The target was a phosphopantetheine-binding protein from Nocardia.

Target sequence: MSLRPPGRPPTLDEVRATLAAVLQREPEQIPENADLLDLGLDSLGMLRVINLWRRAGIRMALEDFTAEPTLAAWARHTRTSTDGPAHELETRTP

Starting binder sequence: PPEELLSPRERIQRRLHLFLADFVRRVERLIRRGRHAEAAEYIASFGEAFEPYLTTERGRRAGRRFMRVVRESDDVRLHMRYFKEVIRQLP

Folding the sequences together gives this model.
């Protein structure tokens, strides 16, 4: 039985919070376009993020994690993995 | 080859292979430091993340052997040996 919430993509702030916990940094210390590897994200940290998100029902191809390891890119990819009916800005939950 | 000579697909593949090599190195470090339970968890978590990439029959067999070893043995060095066979089956 899946324990993940139904079909809602994470907000940018939720992605940031996940990365902050994995990197052991404050969320404000993670700029949207900074290379996460330069901030200290290693392969174990990346796998932790991948598995936390898979357990939440968020799927991203492994190549997408490694091609552009930035907060902005990962947030974009997680939104497309749960893309449903178009309720872009005004209907997305906070 | 220099990264500027690689196609976009080749760059992604190179970064994936570097990710896998880094993963192996870091898990081996955990094993050397006696952090076997943590290492075993990371190795098992690999199966969750990488299962979609085992698309050939040989790759699926390697994956099944790996999962059996993880389930049936507490020897994390044995887990690592079978894990390495799984990564040989990735693109």
């Amino acid at each position: 039985m899946s324990l993940r919430p139904p079909g809602r993509p994470p907000t940018l702030d939720e992605v940031r919070a996940t990365l902050a916990a994995v990197l052991q940094r404050e969320p404000e210390q993670i700029p949207e376009n900074a290379d996460l590897l330069d901030l200290g994200l290693d392969s174990l940290g990346m796998l932790r993020v991948i598995n936390l998100w898979r357990r939440a029902g968020i799927r991203m191809a492994l190549e997408d994690f490694t091609a552009e390891p930035t907060l902005a890119a990962w947030a974009r990819h997680t939104r497309t993995s749960t893309d449903g009916p178009a309720h872009e800005l005004e209907t997305r939950t906070p | 080859p220099p990264e500027e000579l690689l196609s976009p697909r080749e760059r992604i593949q190179r970064r994936l292979h570097l990710f896998l090599a880094d993963f192996v190195r870091r898990v081996e470090r955990l094993i050397r430091r006696g952090r076997h339970a943590e290492a075993a968890e990371y190795i098992a978590s690999f199966g969750e993340a990488f299962e979609p990439y085992l698309t050939t029959e040989r790759g699926r067999r390697a994956g099944r052997r790996f999962m059996r070893v993880v389930r049936e043995s507490d020897d994390v060095r044995l887990h690592m040996r079978y894990f390495k066979e799984v990564i040989r089956q990735l693109p």

All structures and effects on binding described here were predicted by computation, and none was measured in a laboratory.

With F46→E/A49→V in place in the binder's second helix, predicted binding fell sharply. In the starting design, F46 had grazed target L47, while A49 had lain at the edge of target L47, I50, N51 and R54. The candidate could not be placed reliably on the target, so its contacts were unknown. A carboxylate is a poor substitute for a phenyl ring beside a leucine, which suggested one cause, but the effects of the two mutations could not be separated. The starting design remained the parent.

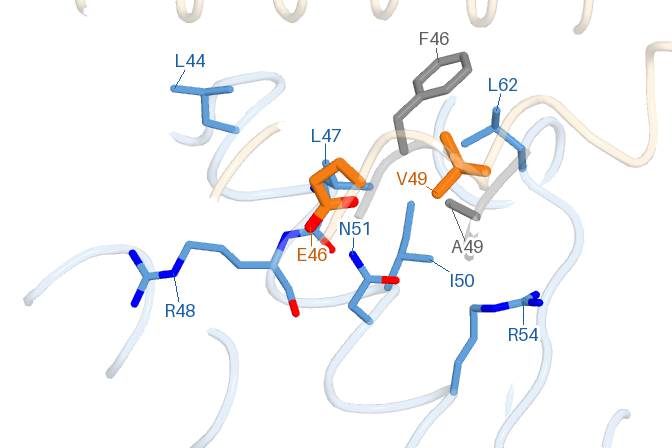
F46→E/A49→V laid onto the parent's pose near target L44, L47, R48, I50, N51, R54 and L62, with old side chains in gray, new ones in orange and target residues in blue. Each close-up shows one of several predicted models, with close polar atoms joined by dashes; some don't hold up in repeat predictions, and the text doesn't count them.

After E48→L/P52→V, the modelled complex was about as stable as before. Binder E48 had formed a hydrogen bond to target R54 through its backbone, whereas L48 rested against that arginine, whose long side chain offers some nonpolar surface. Binder position 52 exchanged a glancing contact with target R54 for one with target R59. One modest interaction seemed to have replaced another, and neither mutation was kept.

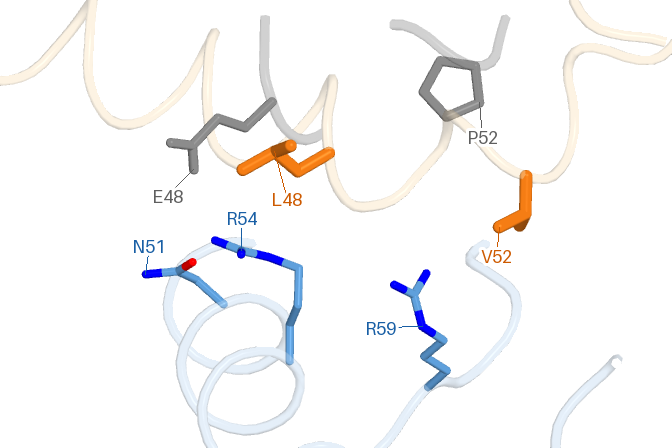
E48→L/P52→V, shown with target N51, R54 and R59.

Carrying Y42→E/F50→L, the binder was predicted to perform far below the parent. Both aromatic residues had projected from the second helix onto target leucines, Y42 onto L44 and F50 onto L62. Without them, no dependable binding arrangement emerged. Placing a charge against target L44 was a plausible penalty, although this candidate alone could not distinguish it from the loss of the ring at binder position 50. The pair was discarded.

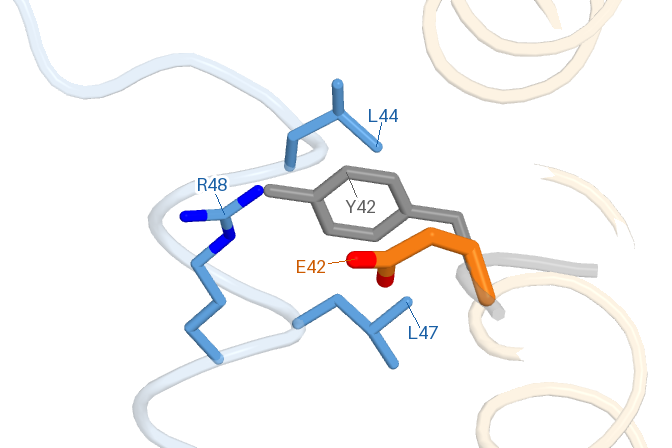
Y42→E, shown with target L44, L47 and R48.

With A49→T in place, computed binding stayed level. Where alanine had scarcely reached the target, threonine settled against target L47, I50 and R54, made a hydrogen bond to N51, and bonded to R54 through its backbone. These additions brought no clear benefit, perhaps because a hydroxyl group must give up bonds to water before forming new ones at an interface. The parent retained A49.

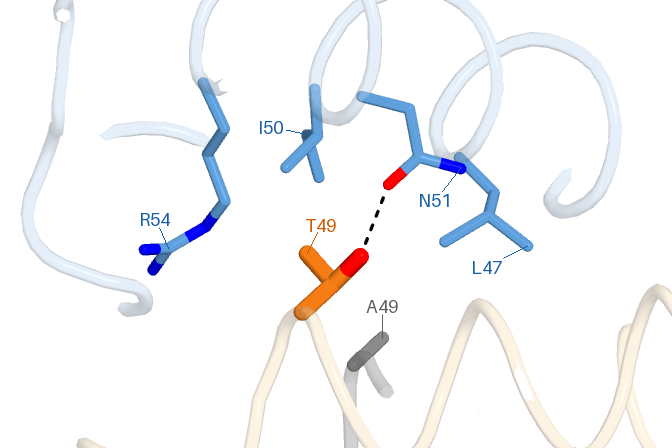
A49→T among target L47, I50, N51 and R54.

Owing to F23→N/R26→L in the first helix, the predicted complex weakened greatly. Binder F23 had covered target L44 and L47 while its backbone bonded to target S43. Binder R26 had lain against target D42 and L44, forming a salt bridge with the aspartate. The candidate's position was too uncertain for contacts to be assigned. It had given up both a large hydrophobic ring and a complementary charge, either of which might have mattered, and it was set aside.

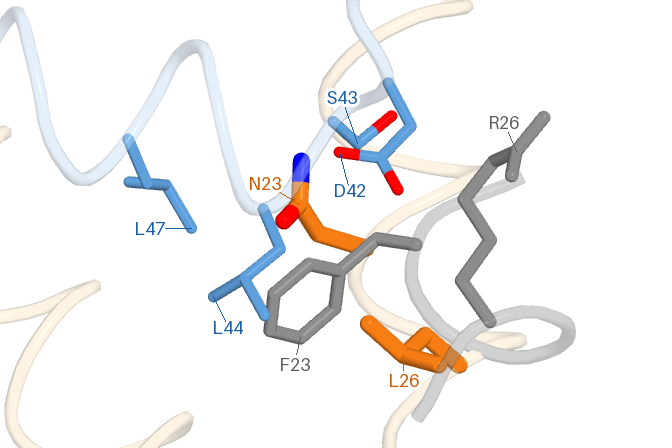
F23→N/R26→L, shown with target D42, S43, L44 and L47.

With F46→M/F50→L in place, the binder was predicted to outperform the parent by a wide margin. M46 pressed against target L47, which the phenylalanine had only brushed, and L50 maintained the contact with target L62. Nearby, binder Y53 gained a hydrogen bond to the backbone of target E63. Replacing two rigid rings with more adaptable hydrophobic side chains may have let the second helix seat better, though neither mutation could be credited alone. The result also pointed to Y42→E as the likelier fault in the earlier pair containing F50→L. This candidate became the parent.

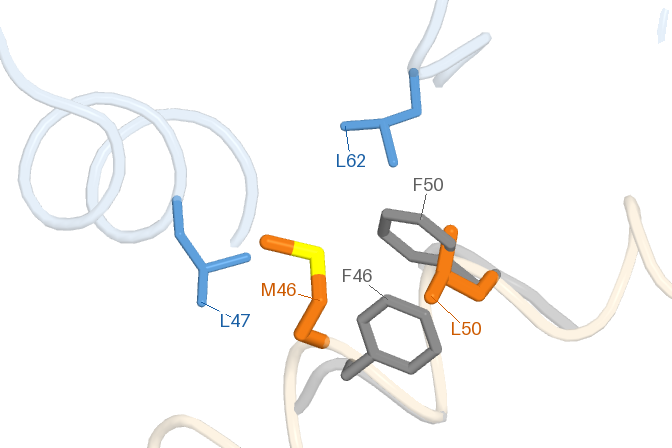
F46→M/F50→L beside target L47 and L62, with the old binder laid onto the new pose.

With I12→R/R26→N added to the first helix, predicted binding rose. Binder I12 had presented a nonpolar side chain to target E63; arginine formed a salt bridge with that glutamate and also lay against target A67. At binder position 26, asparagine surrendered the salt bridge to target D42 but hydrogen-bonded to S43 and stayed in contact with L44. The charge pair with D42 was thus dispensable in this setting, hinting that the loss of F23 had been the greater problem in F23→N/R26→L. Both mutations were carried forward.

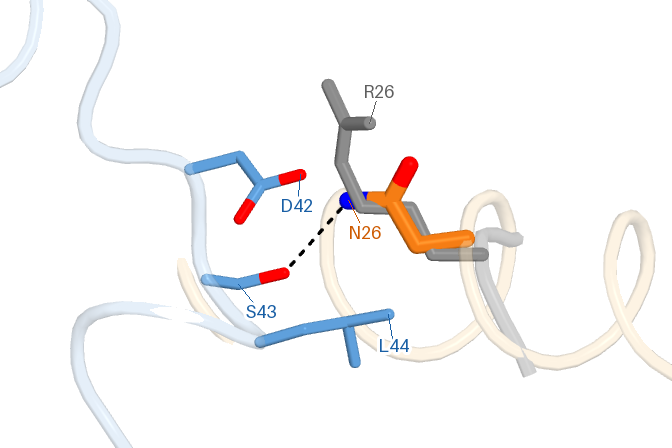
R26→N beside target D42, S43 and L44.

Owing to L30→F/Y53→F, the modelled complex became much weaker. Binder F30 made fuller contact with target L44 than the leucine had, and F53 still lay against target L62 and E63. However, the hydrogen bonds from Y53 to the backbone of those two residues disappeared. Since phenylalanine lacks only the hydroxyl of tyrosine, the loss of this polar anchor was a likely explanation, although a penalty from the bulkier residue at position 30 could not be excluded. The parent was unchanged.

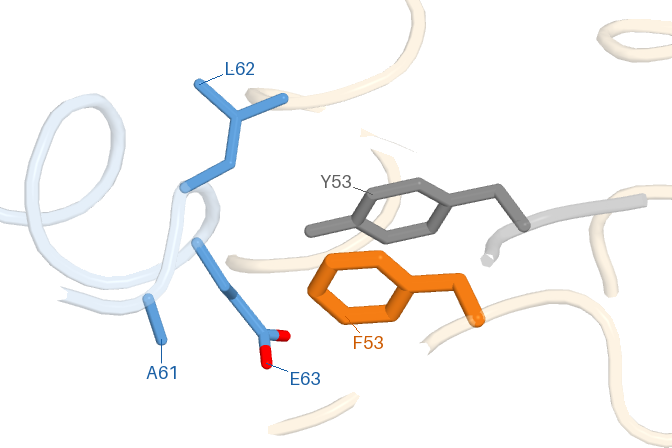
Y53→F beside target A61, L62 and E63.

With D22→Y in place, the binder fell far short of the parent in the prediction. From the first helix, D22 had fitted against target S43 and formed hydrogen bonds to both its side chain and its backbone. Tyrosine merely skimmed the serine, and a new contact between binder Y42 and target L47 did not compensate. A compact carboxylate can accept bonds from a hydroxyl and a backbone amide together, an arrangement that the long aromatic side chain apparently could not reproduce. D22 was retained.

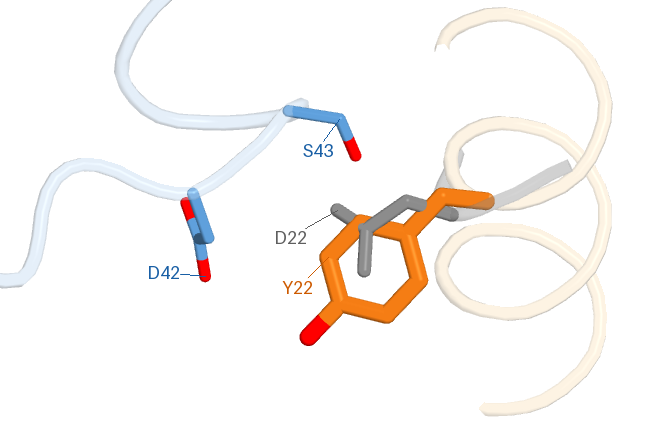
D22→Y beside target D42 and S43.

With R15→A in the first helix, expected binding held steady. Binder R15 had rested on target A67 and hydrogen-bonded to its backbone, whereas alanine sat against target T66. The salt bridge from binder R12 to target E63 was also lost. The contacts did not readily explain why these losses cost so little, but neither polar interaction appeared essential. The mutation offered no advantage and was not adopted.

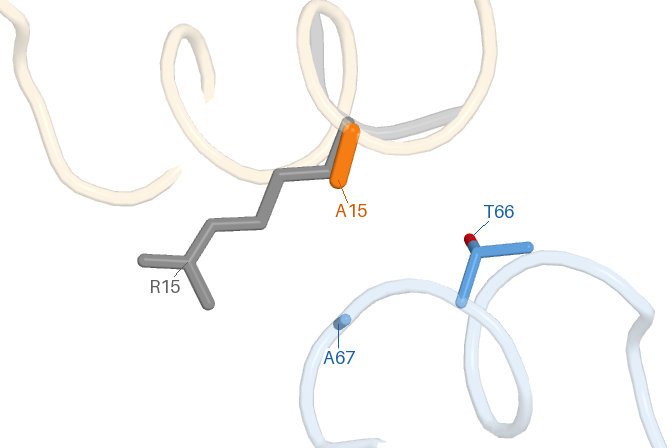
R15→A beside target T66 and A67.

Owing to D22→L, the computed complex weakened severely. Leucine is much closer to aspartate in size and shape than tyrosine is, but its side chain cannot form hydrogen bonds. Only a bond from the binder's backbone to target S43 was present in place of the aspartate's interactions. Taken with D22→Y, this suggested that the position depended on the polar chemistry of the carboxylate, and that avoiding a bulky ring was not enough. The parent again kept D22.

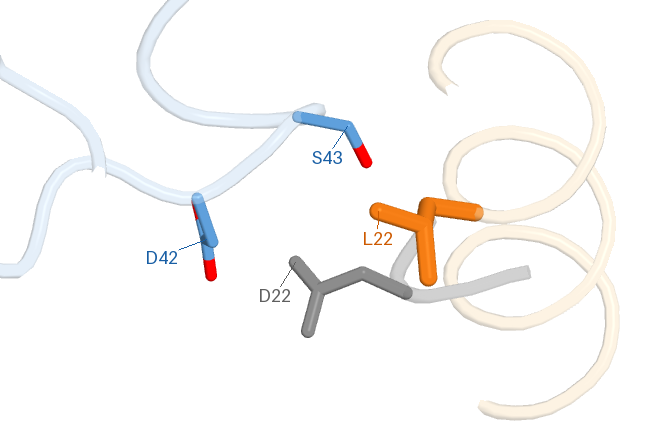
D22→L beside target D42 and S43.

Bearing D22→Y/L30→I, the binder was predicted to trail the parent by a large margin. Y22 again made only slight contact with target S43, and I30, like the leucine before it, hardly reached target L44. Binder L50 gained closer contact with target L62. Because D22→Y had been very damaging by itself, the simplest reading was that the conservative change at position 30 could not offset the missing hydrogen bonds. Neither mutation was kept.

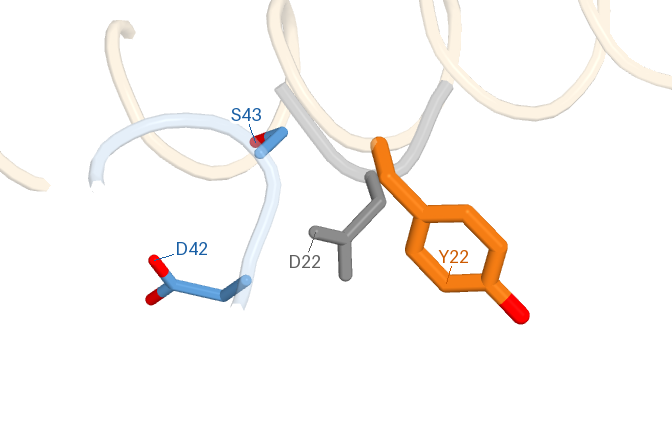
D22→Y, shown with target D42 and S43.

With N26→Y/Y42→V in place, predicted binding dropped steeply. Y26 still touched target L44 but lacked the asparagine's hydrogen bond to S43. Binder Y42 had lain across target L44 and R48, whereas the short valine only brushed L44 and L47. Other contacts changed as well: binder F23 lost target L44, and binder Y53 left target L62 for A61 and the backbone of M60, while binder R15 picked up target T66. Such scattered changes suggested that the pair had altered how the whole binder sat. The candidate was rejected.

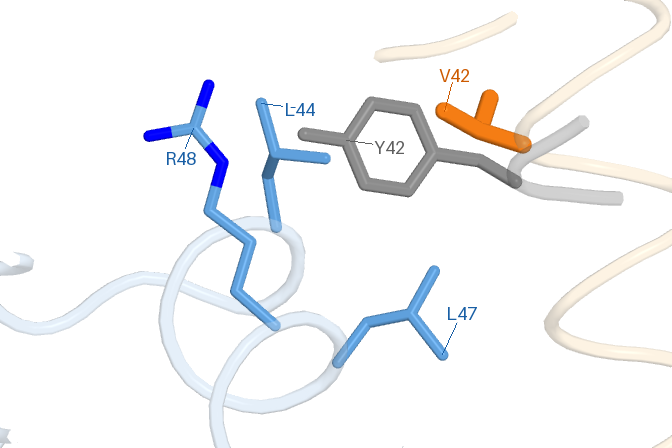
Y42→V beside target L44, L47 and R48.

Owing to A49→L, the modelled complex strengthened. In the parent, A49 had only just reached target R54; leucine extended onto both I50 and R54. Binder Y42 also gained contact with target L47, although binder Y53 lost its packing and hydrogen bond with target L62. The gain probably came from covering nonpolar surface without burying a polar group. Leucine also reaches farther and suits a helix better than the β-branched threonine and valine, though those had been tried in an earlier parent, and valine only alongside F46→E. This candidate became the parent.

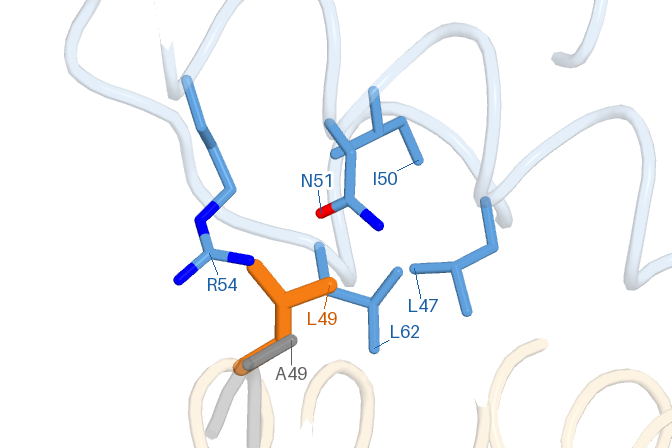
A49→L among target L47, I50, N51, R54 and L62.

With R12→E/L50→K in place, the binder was expected to underperform the parent. Binder R12 had formed salt bridges with target E63 and D64. Glutamate preserved the contact with target A67 but brought a negative charge close to E63, so repulsion was a reasonable explanation. K50, like L50 in this parent, made only marginal contact with target L62, although a charge at this formerly hydrophobic position might have carried its own cost. Both mutations were dropped.

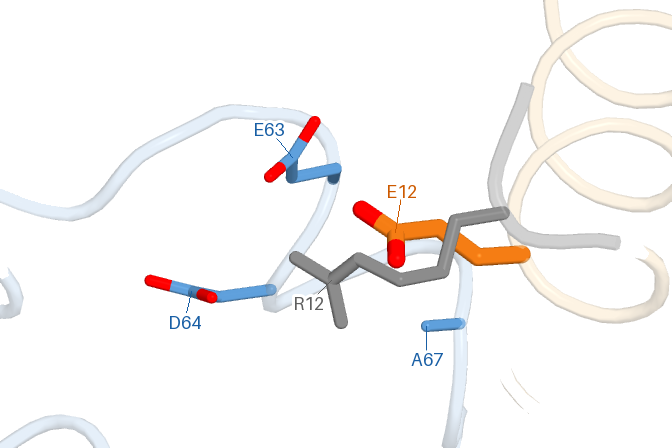
R12→E beside target E63, D64 and A67.

With Q13→R/R15→G in the first helix, computed binding fell. Binder position 13 remained at the fringe of target E63. Glycine lost the arginine's contacts with target A67 and scarcely met T66. Binder L16 gained contact with target E63, while binder R12 lost its salt bridge to that residue. R15→A had incurred similar losses without harm, so the difference may have lain in glycine's tendency to destabilize helices, its lack of a methyl group for packing, or the accompanying Q13→R. The parent was retained.

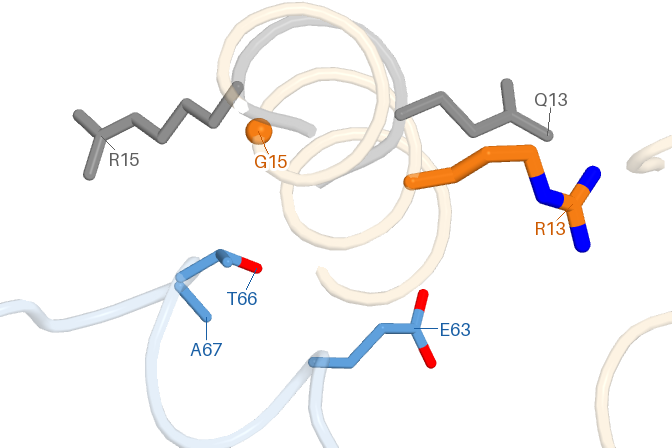
Q13→R/R15→G beside target E63, T66 and A67.

After E41→D/Y42→H in the second helix, the predicted complex held together about as well as before. Neither acidic residue at binder position 41 made lasting contact with the target. H42 lay against target L44 and L47 as tyrosine had, but gave up the packing and hydrogen bond with R48, and binder F23 lost contact with target L47. Compared with the candidates carrying glutamate or valine at position 42, this suggested that a ring over the target's leucines mattered more than the bond to R48. The mutations were not carried forward.

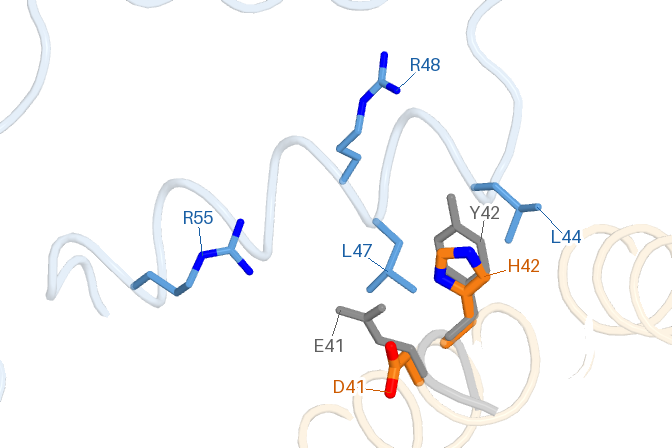
E41→D/Y42→H beside target L44, L47, R48 and R55.

The best design overall was therefore the parent carrying I12→R/R26→N/F46→M/A49→L/F50→L. It was predicted to bind far better than the starting design, and its interface was modelled with confidence.

Final binder sequence: PPEELLSPRERRQRRLHLFLADFVRNVERLIRRGRHAEAAEYIASMGELLEPYLTTERGRRAGRRFMRVVRESDDVRLHMRYFKEVIRQLP

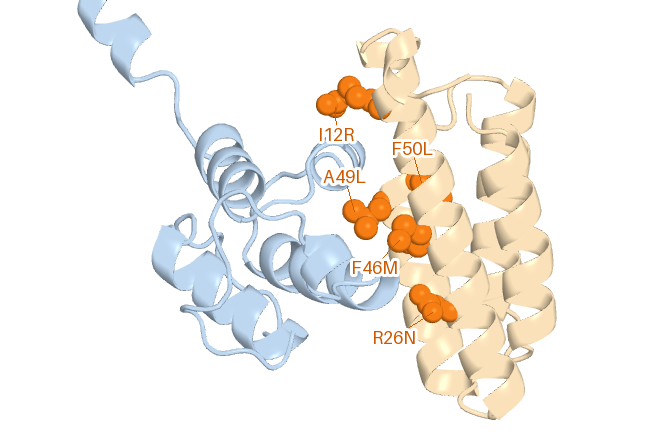
The whole final complex, with the target in pale blue, the binder in pale orange and the side chains that differ from the start as orange spheres.

Taken together, the predictions favored a binder that covered the target's hydrophobic surface from two helices. On the first, L16 met target L62, F19 spanned target S43, M46, L62 and T66, and F23 covered target L44 and L47, although L16 and F19 were never varied. On the second, the preferred residues were a tyrosine or histidine ring at position 42 over target L44 and L47, methionine at 46 in combination with leucine at 50, and leucine at 49 against target I50 and R54. Binder S45 and E48 added polar contacts with target R54, and S45 also bonded to target N51.

Around this surface, the predictions favored a few well-placed polar groups. The clearest was binder D22, bonded to the side chain and backbone of target S43. Evidence from paired mutations also supported binder N26 beside the same serine, Y53 with its hydroxyl available to the backbone of target E63, and R12 facing the acidic target residues E63 and D64. Binder position 15 tolerated alanine, and positions 41, 48 and 52 accepted the changes tried. The changes most clearly to avoid were leucine and tyrosine at position 22. Also disfavored, though tested only in pairs, were glutamate at 12, 42 or 46, lysine at 50, glycine at 15, loss of the ring at 23 or 42, and removal of the hydroxyl at 53.